Q: The target is a DUF2262 domain-containing protein from Planctomycetaceae, possibly a single domain of it: MIDQDPTANLPLDEAFEKNGLQLRYPGFWQLEYTEEGETSSVTILTETTAFWMVSIVPGTATADEVLDAALESYQEEYDEFDVYERKMDKSNSWMTQELEVVCHDLITNVALNAIELEECSLFVLYQGEDADLDEKRSTFDVITGSLRVIPEEIGG

The starting design is a 68-residue minibinder: MDWDNLTPKEFDEFVAEIIRVAGITIAKALIKKFEKILKELGNENKEERKDVIDKLKFFRAALKRLQQ

This is the structural model for those sequences.
Amino acid sequence: MIDQDPTANLPLDEAFEKNGLQLRYPGFWQLEYTEEGETSSVTILTETTAFWMVSIVPGTATADEVLDAALESYQEEYDEFDVYERKMDKSNSWMTQELEVVCHDLITNVALNAIELEECSLFVLYQGEDADLDEKRSTFDVITGSLRVIPEEIGG
Amino acid sequence: MDWDNLTPKEFDEFVAEIIRVAGITIAKALIKKFEKILKELGNENKEERKDVIDKLKFFRAALKRLQQ
Repeated sequence: MIDQDPTANLPLDEAFEKNGLQLRYPGFWQLEYTEEGETSSVTILTETTAFWMVSIVPGTATADEVLDAALESYQEEYDEFDVYERKMDKSNSWMTQELEVVCHDLITNVALNAIELEECSLFVLYQGEDADLDEKRSTFDVITGSLRVIPEEIGG
Repeated sequence: MDWDNLTPKEFDEFVAEIIRVAGITIAKALIKKFEKILKELGNENKEERKDVIDKLKFFRAALKRLQQ
């Protein structure tokens, strides 16, 4: 695999569609769809420690409420963390917040992303060791930009 | 589930469960990947082996914690 962010413009040559969620992703990465209890998610594993995840949050939660809950989850799980300023992307309305967590001497970067849609919110998570996530971030942003929600059985 | 009537605590728990499930999924996949890499590394690759062993310790501990 080539360094210096050669994945910045990887073709998203695979498509995924299930339960009202559509996205595209690079075909040599591994995609898994998981349902457990009331949750469902799509995870995309790279060849590094970096991964991407999306989940549909049904109902009327705002992007701020989703990120507040996600941030609380990380702060409850990790003793050492640094939380950075929450931002709203003016061009696409995604709200983002980054943090670093330390567990067992590994520093892990986390990017929390949420957007409020008409009938639900989307929660997107990027996570990985610092260099791994930096390498994949551009492609993860393109995957996030490919997300579409189709009016079908959401949550079901 | 009545998504419009969740208490703040119930909502927080739902989001936490999303994160927990994703963490389990990723940890299982990474453990399998790193076990394969370690099996293929020779003893002369000391620094690479230590890096993989450290990552295995991390994800195994994470998986155990998340599954409790």

How does it sit on the target?

A: All structures and binding effects here are predictions from computer-modelled interfaces, not measurements. The binder's first helix lays Phe11, Phe14, Val15, Ile18 and Ile19 across a largely nonpolar surface that includes target Val57, Pro58, Ala69, Ala70 and Phe123. Farther along, binder Ile26 and Leu30 meet target Leu45. The binder's opening loop rests by target Glu38, and its second helix reaches target Glu77, His104 and Leu106. Each mutant is compared with the template, meaning the best design so far.

Q: What does p.Lys33Ile do to complex formation?

A: Complex formation is predicted to be strongly disfavoured, so the template stands. Lys33, in the binder's first helix, hydrogen-bonds to the backbone of target Thr46. Isoleucine's side chain cannot do that, and the binder adopts a different pose, with Ile33 against target Ala61, Val66 and Ala69. The lysine may help set the binder's orientation.

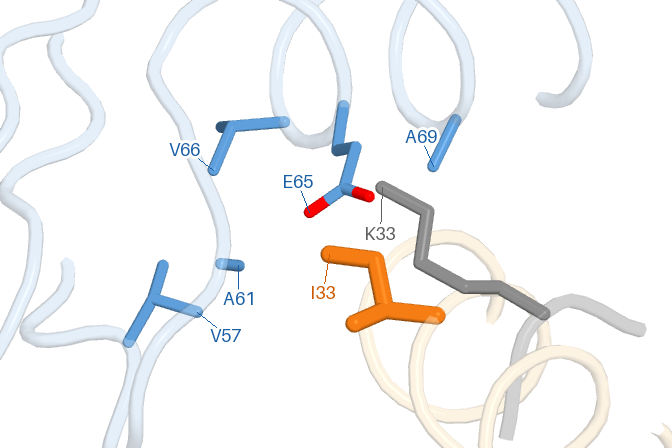
The p.Lys33Ile site with the old binder laid onto the new pose, showing the old side chain in gray, the new in orange, and target residues including Ala61, Val66 and Ala69 in blue. Each close-up shows one of several predicted models, with close polar atoms joined by dashes; a bond that most other predictions lack is treated as absent in the text.

Q: Verdict on p.Leu30Phe?

A: Beneficial, by prediction, and this mutant becomes the template. Leu30, in the binder's first helix, touches target Leu45. Phenylalanine keeps that contact and adds target Thr49 and Phe51. The larger ring probably covers this patch more fully, although binder Ile18 loses target Phe123 and binder Ile26 loses target Leu45.

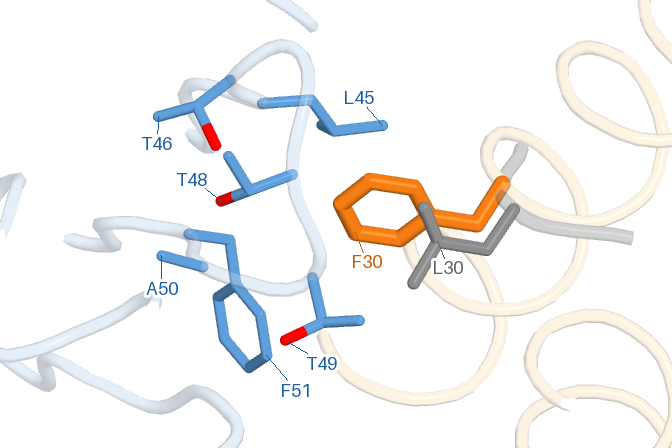
The p.Leu30Phe replacement beside target Leu45, Thr49 and Phe51.

Q: If p.Trp3Lys is introduced, what happens to binding?

A: Predicted binding decreases, so tryptophan stays. In the binder's opening loop, Trp3 lies against target Glu38 and Pro58. Lysine keeps only Pro58 and forms no salt bridge with the glutamate. Binder Phe14, Phe30 and Arg65 also lose some packing. A flexible, charged chain seems a poor substitute for a broad ring here.

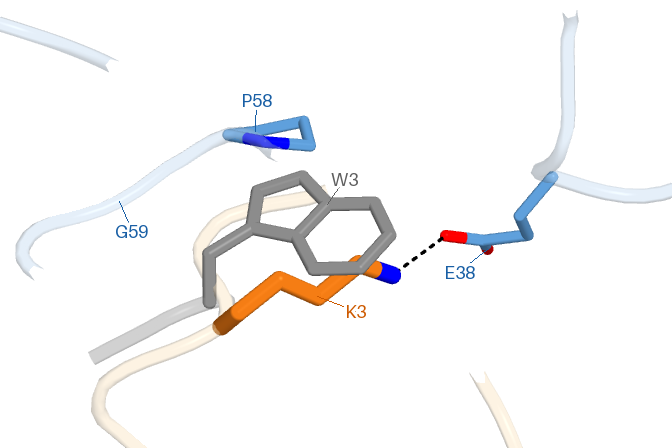
The p.Trp3Lys replacement with target Glu38, Pro58 and Gly59.

Q: Is p.Trp3Tyr a help, a hindrance, or neither?

A: A large hindrance to predicted binding, and it is dropped. Tyrosine still touches target Pro58, but trades tryptophan's packing against target Glu38 for a hydrogen bond, while binder Ile18 loses target Met53. A polar tip may be unwelcome here, though these contacts hardly explain so large a loss.

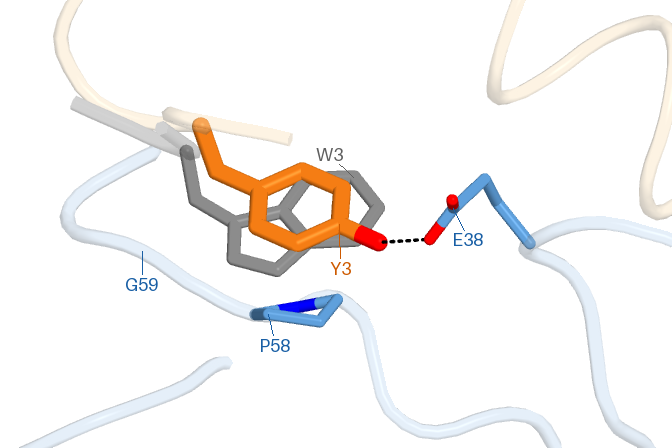
Target Glu38, Pro58 and Gly59 around p.Trp3Tyr.

Q: What is the prediction for complex formation with p.Ile18Tyr?

A: It is predicted to be heavily disfavoured, and isoleucine remains. Ile18, midway along the binder's first helix, sits against target Thr39, Met53 and Ser55. The mutant cannot be placed reliably, so its contacts are unknown. A long ring ending in a hydroxyl may not fit against these target strands.

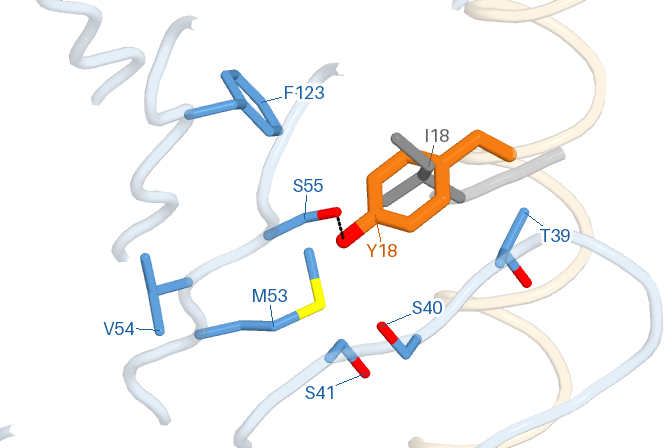
The p.Ile18Tyr replacement with target Thr39, Met53, Ser55 and Phe123.

Q: And the verdict on p.Phe14Leu?

A: Very detrimental in the prediction, so it is not kept. From the first helix, binder Phe14 spans target Glu38, Thr39, Val57 and Pro58, whereas leucine reaches only Pro58. A new contact between binder Phe58 and target Thr108 does not compensate. The site apparently needs the ring's breadth as well as its hydrophobicity.

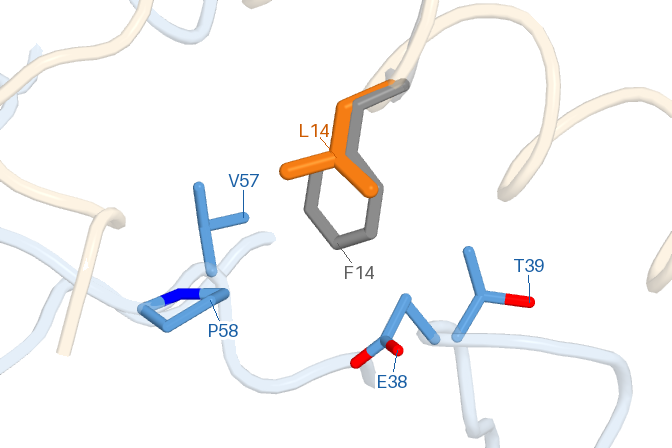
The p.Phe14Leu replacement among target Glu38, Thr39, Val57 and Pro58.

Q: What happens to binding with p.Ala16Ser?

A: Binding is expected to stay put, and the template is unchanged. Ala16, in the binder's first helix, only grazes target Ser73, while serine hydrogen-bonds to it. That bond may merely repay the cost of taking both hydroxyls away from water.

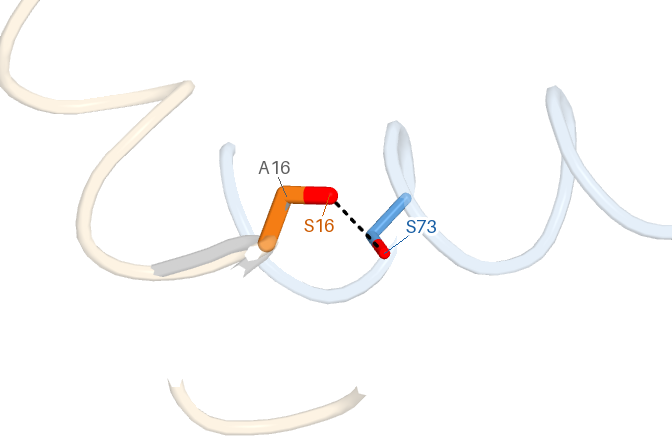
The p.Ala16Ser replacement next to target Ser73.

Q: Does p.Met1Ile help, hinder, or do neither?

A: Neither, as modelled, so methionine stays. Either side chain at the binder's tip leans on target Glu38, and an added contact between binder Asp4 and target Thr60 brings no clear gain. A chain end may be too mobile to contribute much.

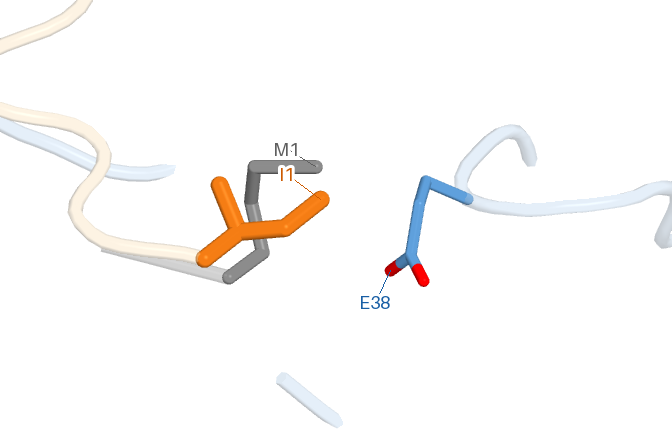
The p.Met1Ile replacement beside target Glu38.

Q: How does complex formation fare with p.Glu17Trp?

A: It is predicted to be favoured, and this mutant, which also carries Phe30, becomes the template. Glu17, in the binder's first helix, touches target Thr39 but holds its negative charge near target Glu36. Tryptophan hydrogen-bonds to Glu36 and spreads over target Thr34, Glu35, Glu36, Thr39, Ser40 and Ser41. Relief of repulsion and broader packing plausibly both contribute.

The pose also shifts. Binder Leu6 gains target Pro58, binder Ile19 gains target Ser73, and binder Phe14 leaves target Glu38. Binder Ile18 exchanges target Thr39 and Met53 for Phe123.

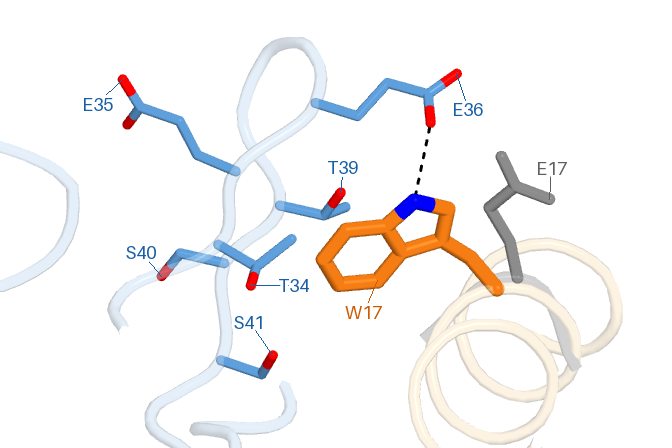
The p.Glu17Trp replacement with target Thr34 to Glu36 and Thr39 to Ser41.

Q: Verdict on p.Trp3Phe?

A: Neutral in the prediction, so the template keeps Trp3. Phenylalanine gives up target Glu38, retains Pro58, and adds Ile56, Ile154 and a backbone hydrogen bond with Gly59. Binder Phe14 also reaches target Ile56. Set beside lysine and tyrosine, this suggests a preference for a largely nonpolar ring, although those replacements belong to an earlier template.

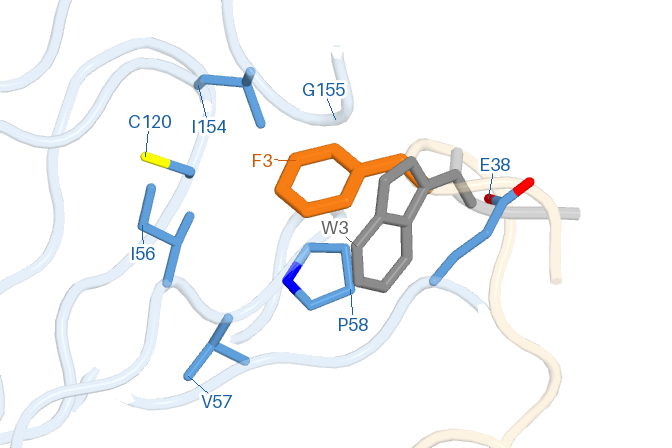
The p.Trp3Phe replacement among target Glu38, Ile56, Pro58 and Ile154.

Q: Suppose p.Lys55Thr goes in. What happens to binding?

A: Computed binding holds about level, and lysine is retained. In the template, Lys55 of the binder's second helix rests on target Leu106, while threonine meets target His104 instead. One modest contact seems to stand in for another.

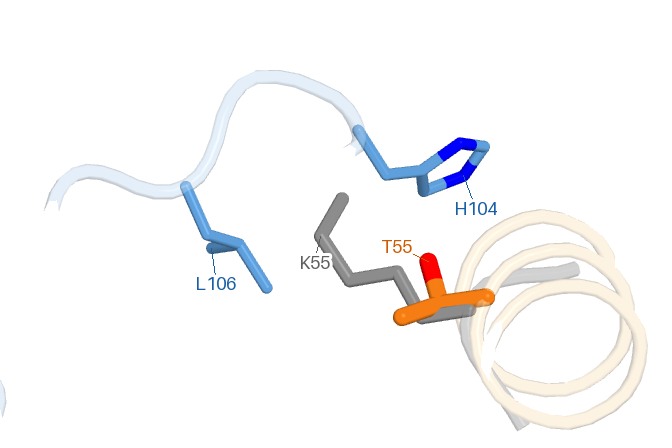
The p.Lys55Thr replacement with target His104 and Leu106.

Q: Would you call p.Ala16Asp a help, a hindrance, or neither?

A: Neither, by prediction, so alanine stays. Where alanine just brushes target Ser73, aspartate hydrogen-bonds to it, but also brings a negative charge near target Glu76. Binder Ile26 loses target Thr108 as well. The effects may cancel, or, as serine suggests, the bond may be worth little.

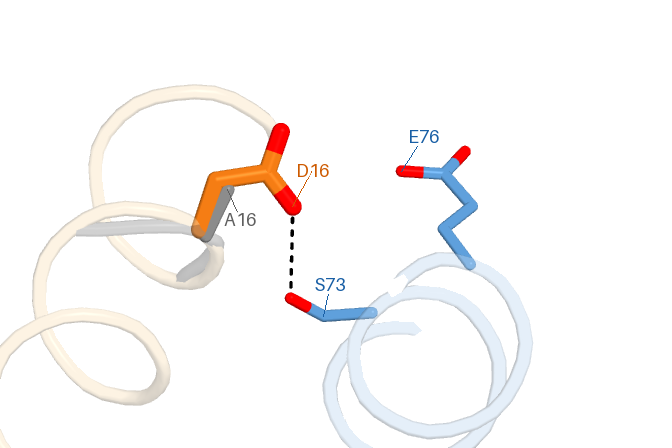
The p.Ala16Asp replacement near target Ser73 and Glu76.

Q: What is the outlook for complex formation with p.Leu66Arg?

A: It is predicted to be essentially unaffected, and the template stands. Leu66, late in the binder's second helix, scarcely reaches target Glu77. Arginine lies against it and forms a salt bridge, while binder Ile26 loses target Thr49. Water probably weakens a charge pair so near the helix end.

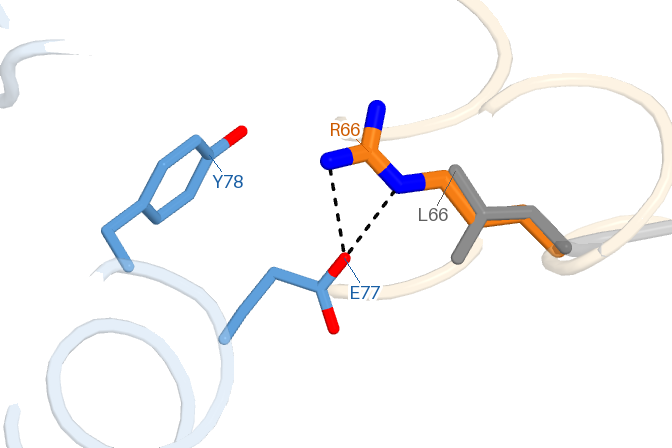
The p.Leu66Arg replacement with target Glu77 and Tyr78.

Q: Your verdict on p.Arg65His?

A: Neutral, as computed, and it is not carried forward. Arg65, in the binder's second helix, forms a salt bridge with target Glu77, whereas histidine makes no lasting contact. Elsewhere, binder Trp3 gains a backbone hydrogen bond with target Gly59. Pairing with Glu77 again appears to count for little.

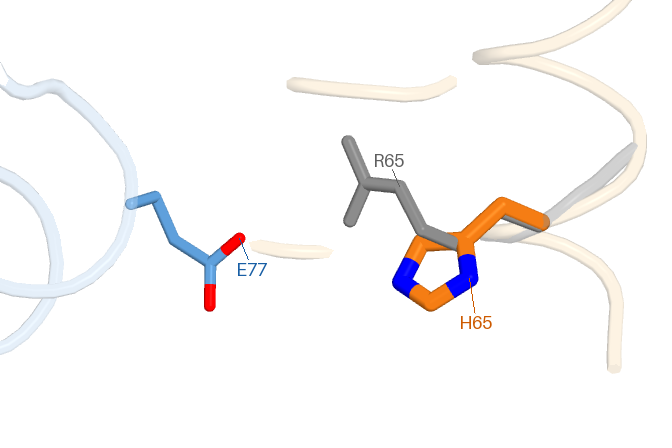
The p.Arg65His replacement beside target Glu77.

Q: With p.Phe58Asn, what happens to binding?

A: Predicted binding stays about the same, so the template does too. Phe58, in the binder's second helix, covers target Cys103 and His104, and asparagine keeps only His104. Binder Trp3, Ala22 and Phe59 pick up target Ile154, Met53 and His104, respectively. Either these compensate or the ring contributes little.

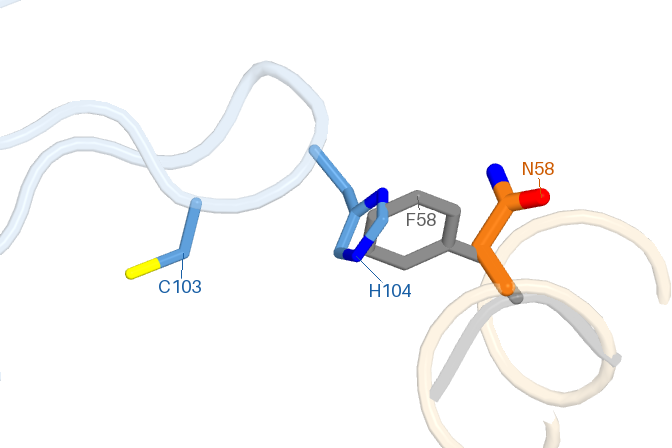
The p.Phe58Asn replacement with target Cys103 and His104.

Q: Help, hindrance, or neither for p.Val21Gln?

A: Neither, the prediction says, and valine remains. Both side chains touch target Met53 from the binder's first helix, so the position seems to tolerate a polar group. Binder Trp3, Phe14 and Ala22 add contacts with target Ile154, Ile56 and Met53, respectively, without evident benefit.

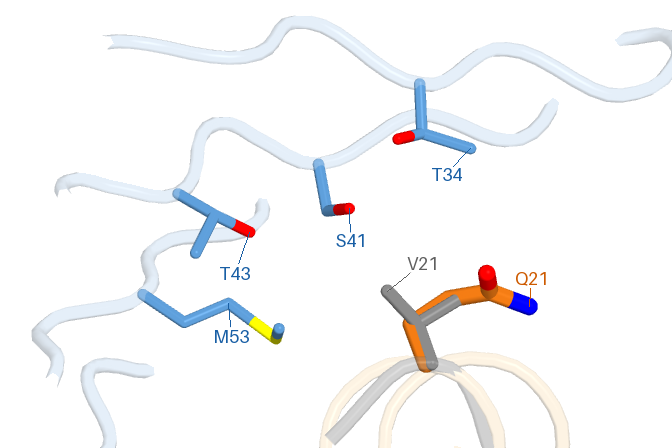
The p.Val21Gln replacement among target Thr34, Ser41, Thr43 and Met53.

Q: How does p.Arg20Glu affect complex formation?

A: Complex formation is predicted to be disfavoured, so arginine is kept. Arg20, in the binder's first helix, forms a salt bridge with target Glu36, while glutamate finds no stable partner. Binder Ile26 loses target Thr49 and binder Arg65 loses its bridge to target Glu77, though binder Trp3 gains the backbone bond to target Gly59. Reversing the charge beside an acidic strand is the likeliest cause.

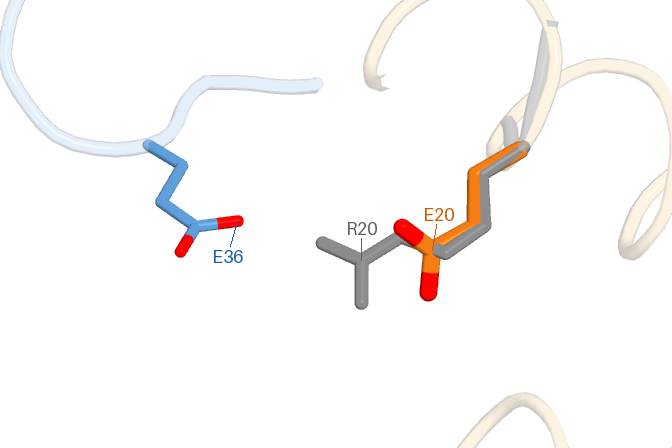
The p.Arg20Glu replacement near target Glu36.

Q: Verdict on p.Phe58Ile?

A: Predicted to be neutral, leaving the template as it is. Like asparagine, isoleucine keeps target His104 and lets go of Cys103, and here binder Ile26 loses target Thr49. With polar and nonpolar replacements faring alike, this ring looks dispensable.

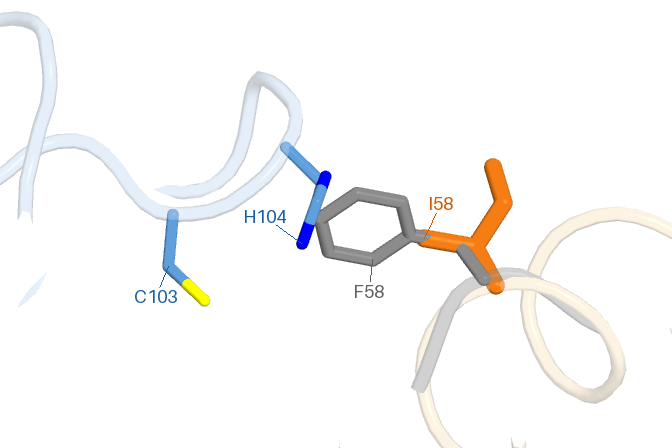
Target Cys103 and His104 beside p.Phe58Ile.

Q: Which design comes out best overall?

A: The one carrying p.Leu30Phe and p.Glu17Trp: MDWDNLTPKEFDEFVAWIIRVAGITIAKAFIKKFEKILKELGNENKEERKDVIDKLKFFRAALKRLQQ

It is predicted to bind far better than the starting design, and its interface is modelled with confidence. In its shifted pose, binder Phe30 lies against target Thr49, Leu106, Thr108 and Glu129, and binder Lys33 forms a salt bridge with that glutamate.

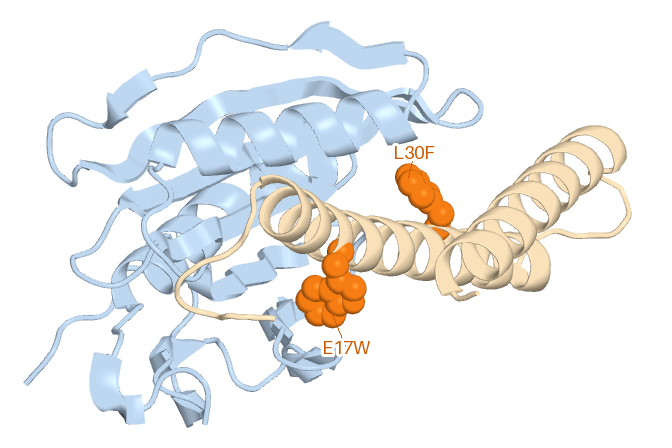
The whole final complex, with the target in pale blue, the binder in pale orange, and the side chains from p.Glu17Trp and p.Leu30Phe as orange spheres.

Q: So what does this target want from a binder?

A: The predictions favour an interface carried by the binder's first helix, with broad rings at Phe14, Trp17 and Phe30 and a compact hydrophobic side chain at Ile18. Binder Phe11, Val15 and Ile19 extend that face, though no mutant tests them. Positive charge is favoured at binder Arg20 and Lys33, opposite target Glu36 and Glu129, as is tryptophan or phenylalanine at position 3 of the opening loop, over target Pro58.

In the binder, the predictions argue against glutamate at 17 or 20, leucine at 14, tyrosine at 18, isoleucine at 33, and lysine or tyrosine at 3. Positions 1, 16, 21, 55, 58, 65 and 66 tolerate the replacements tried, and an extra hydrogen bond at 16 or salt bridge at 66 brings no clear gain in predicted binding.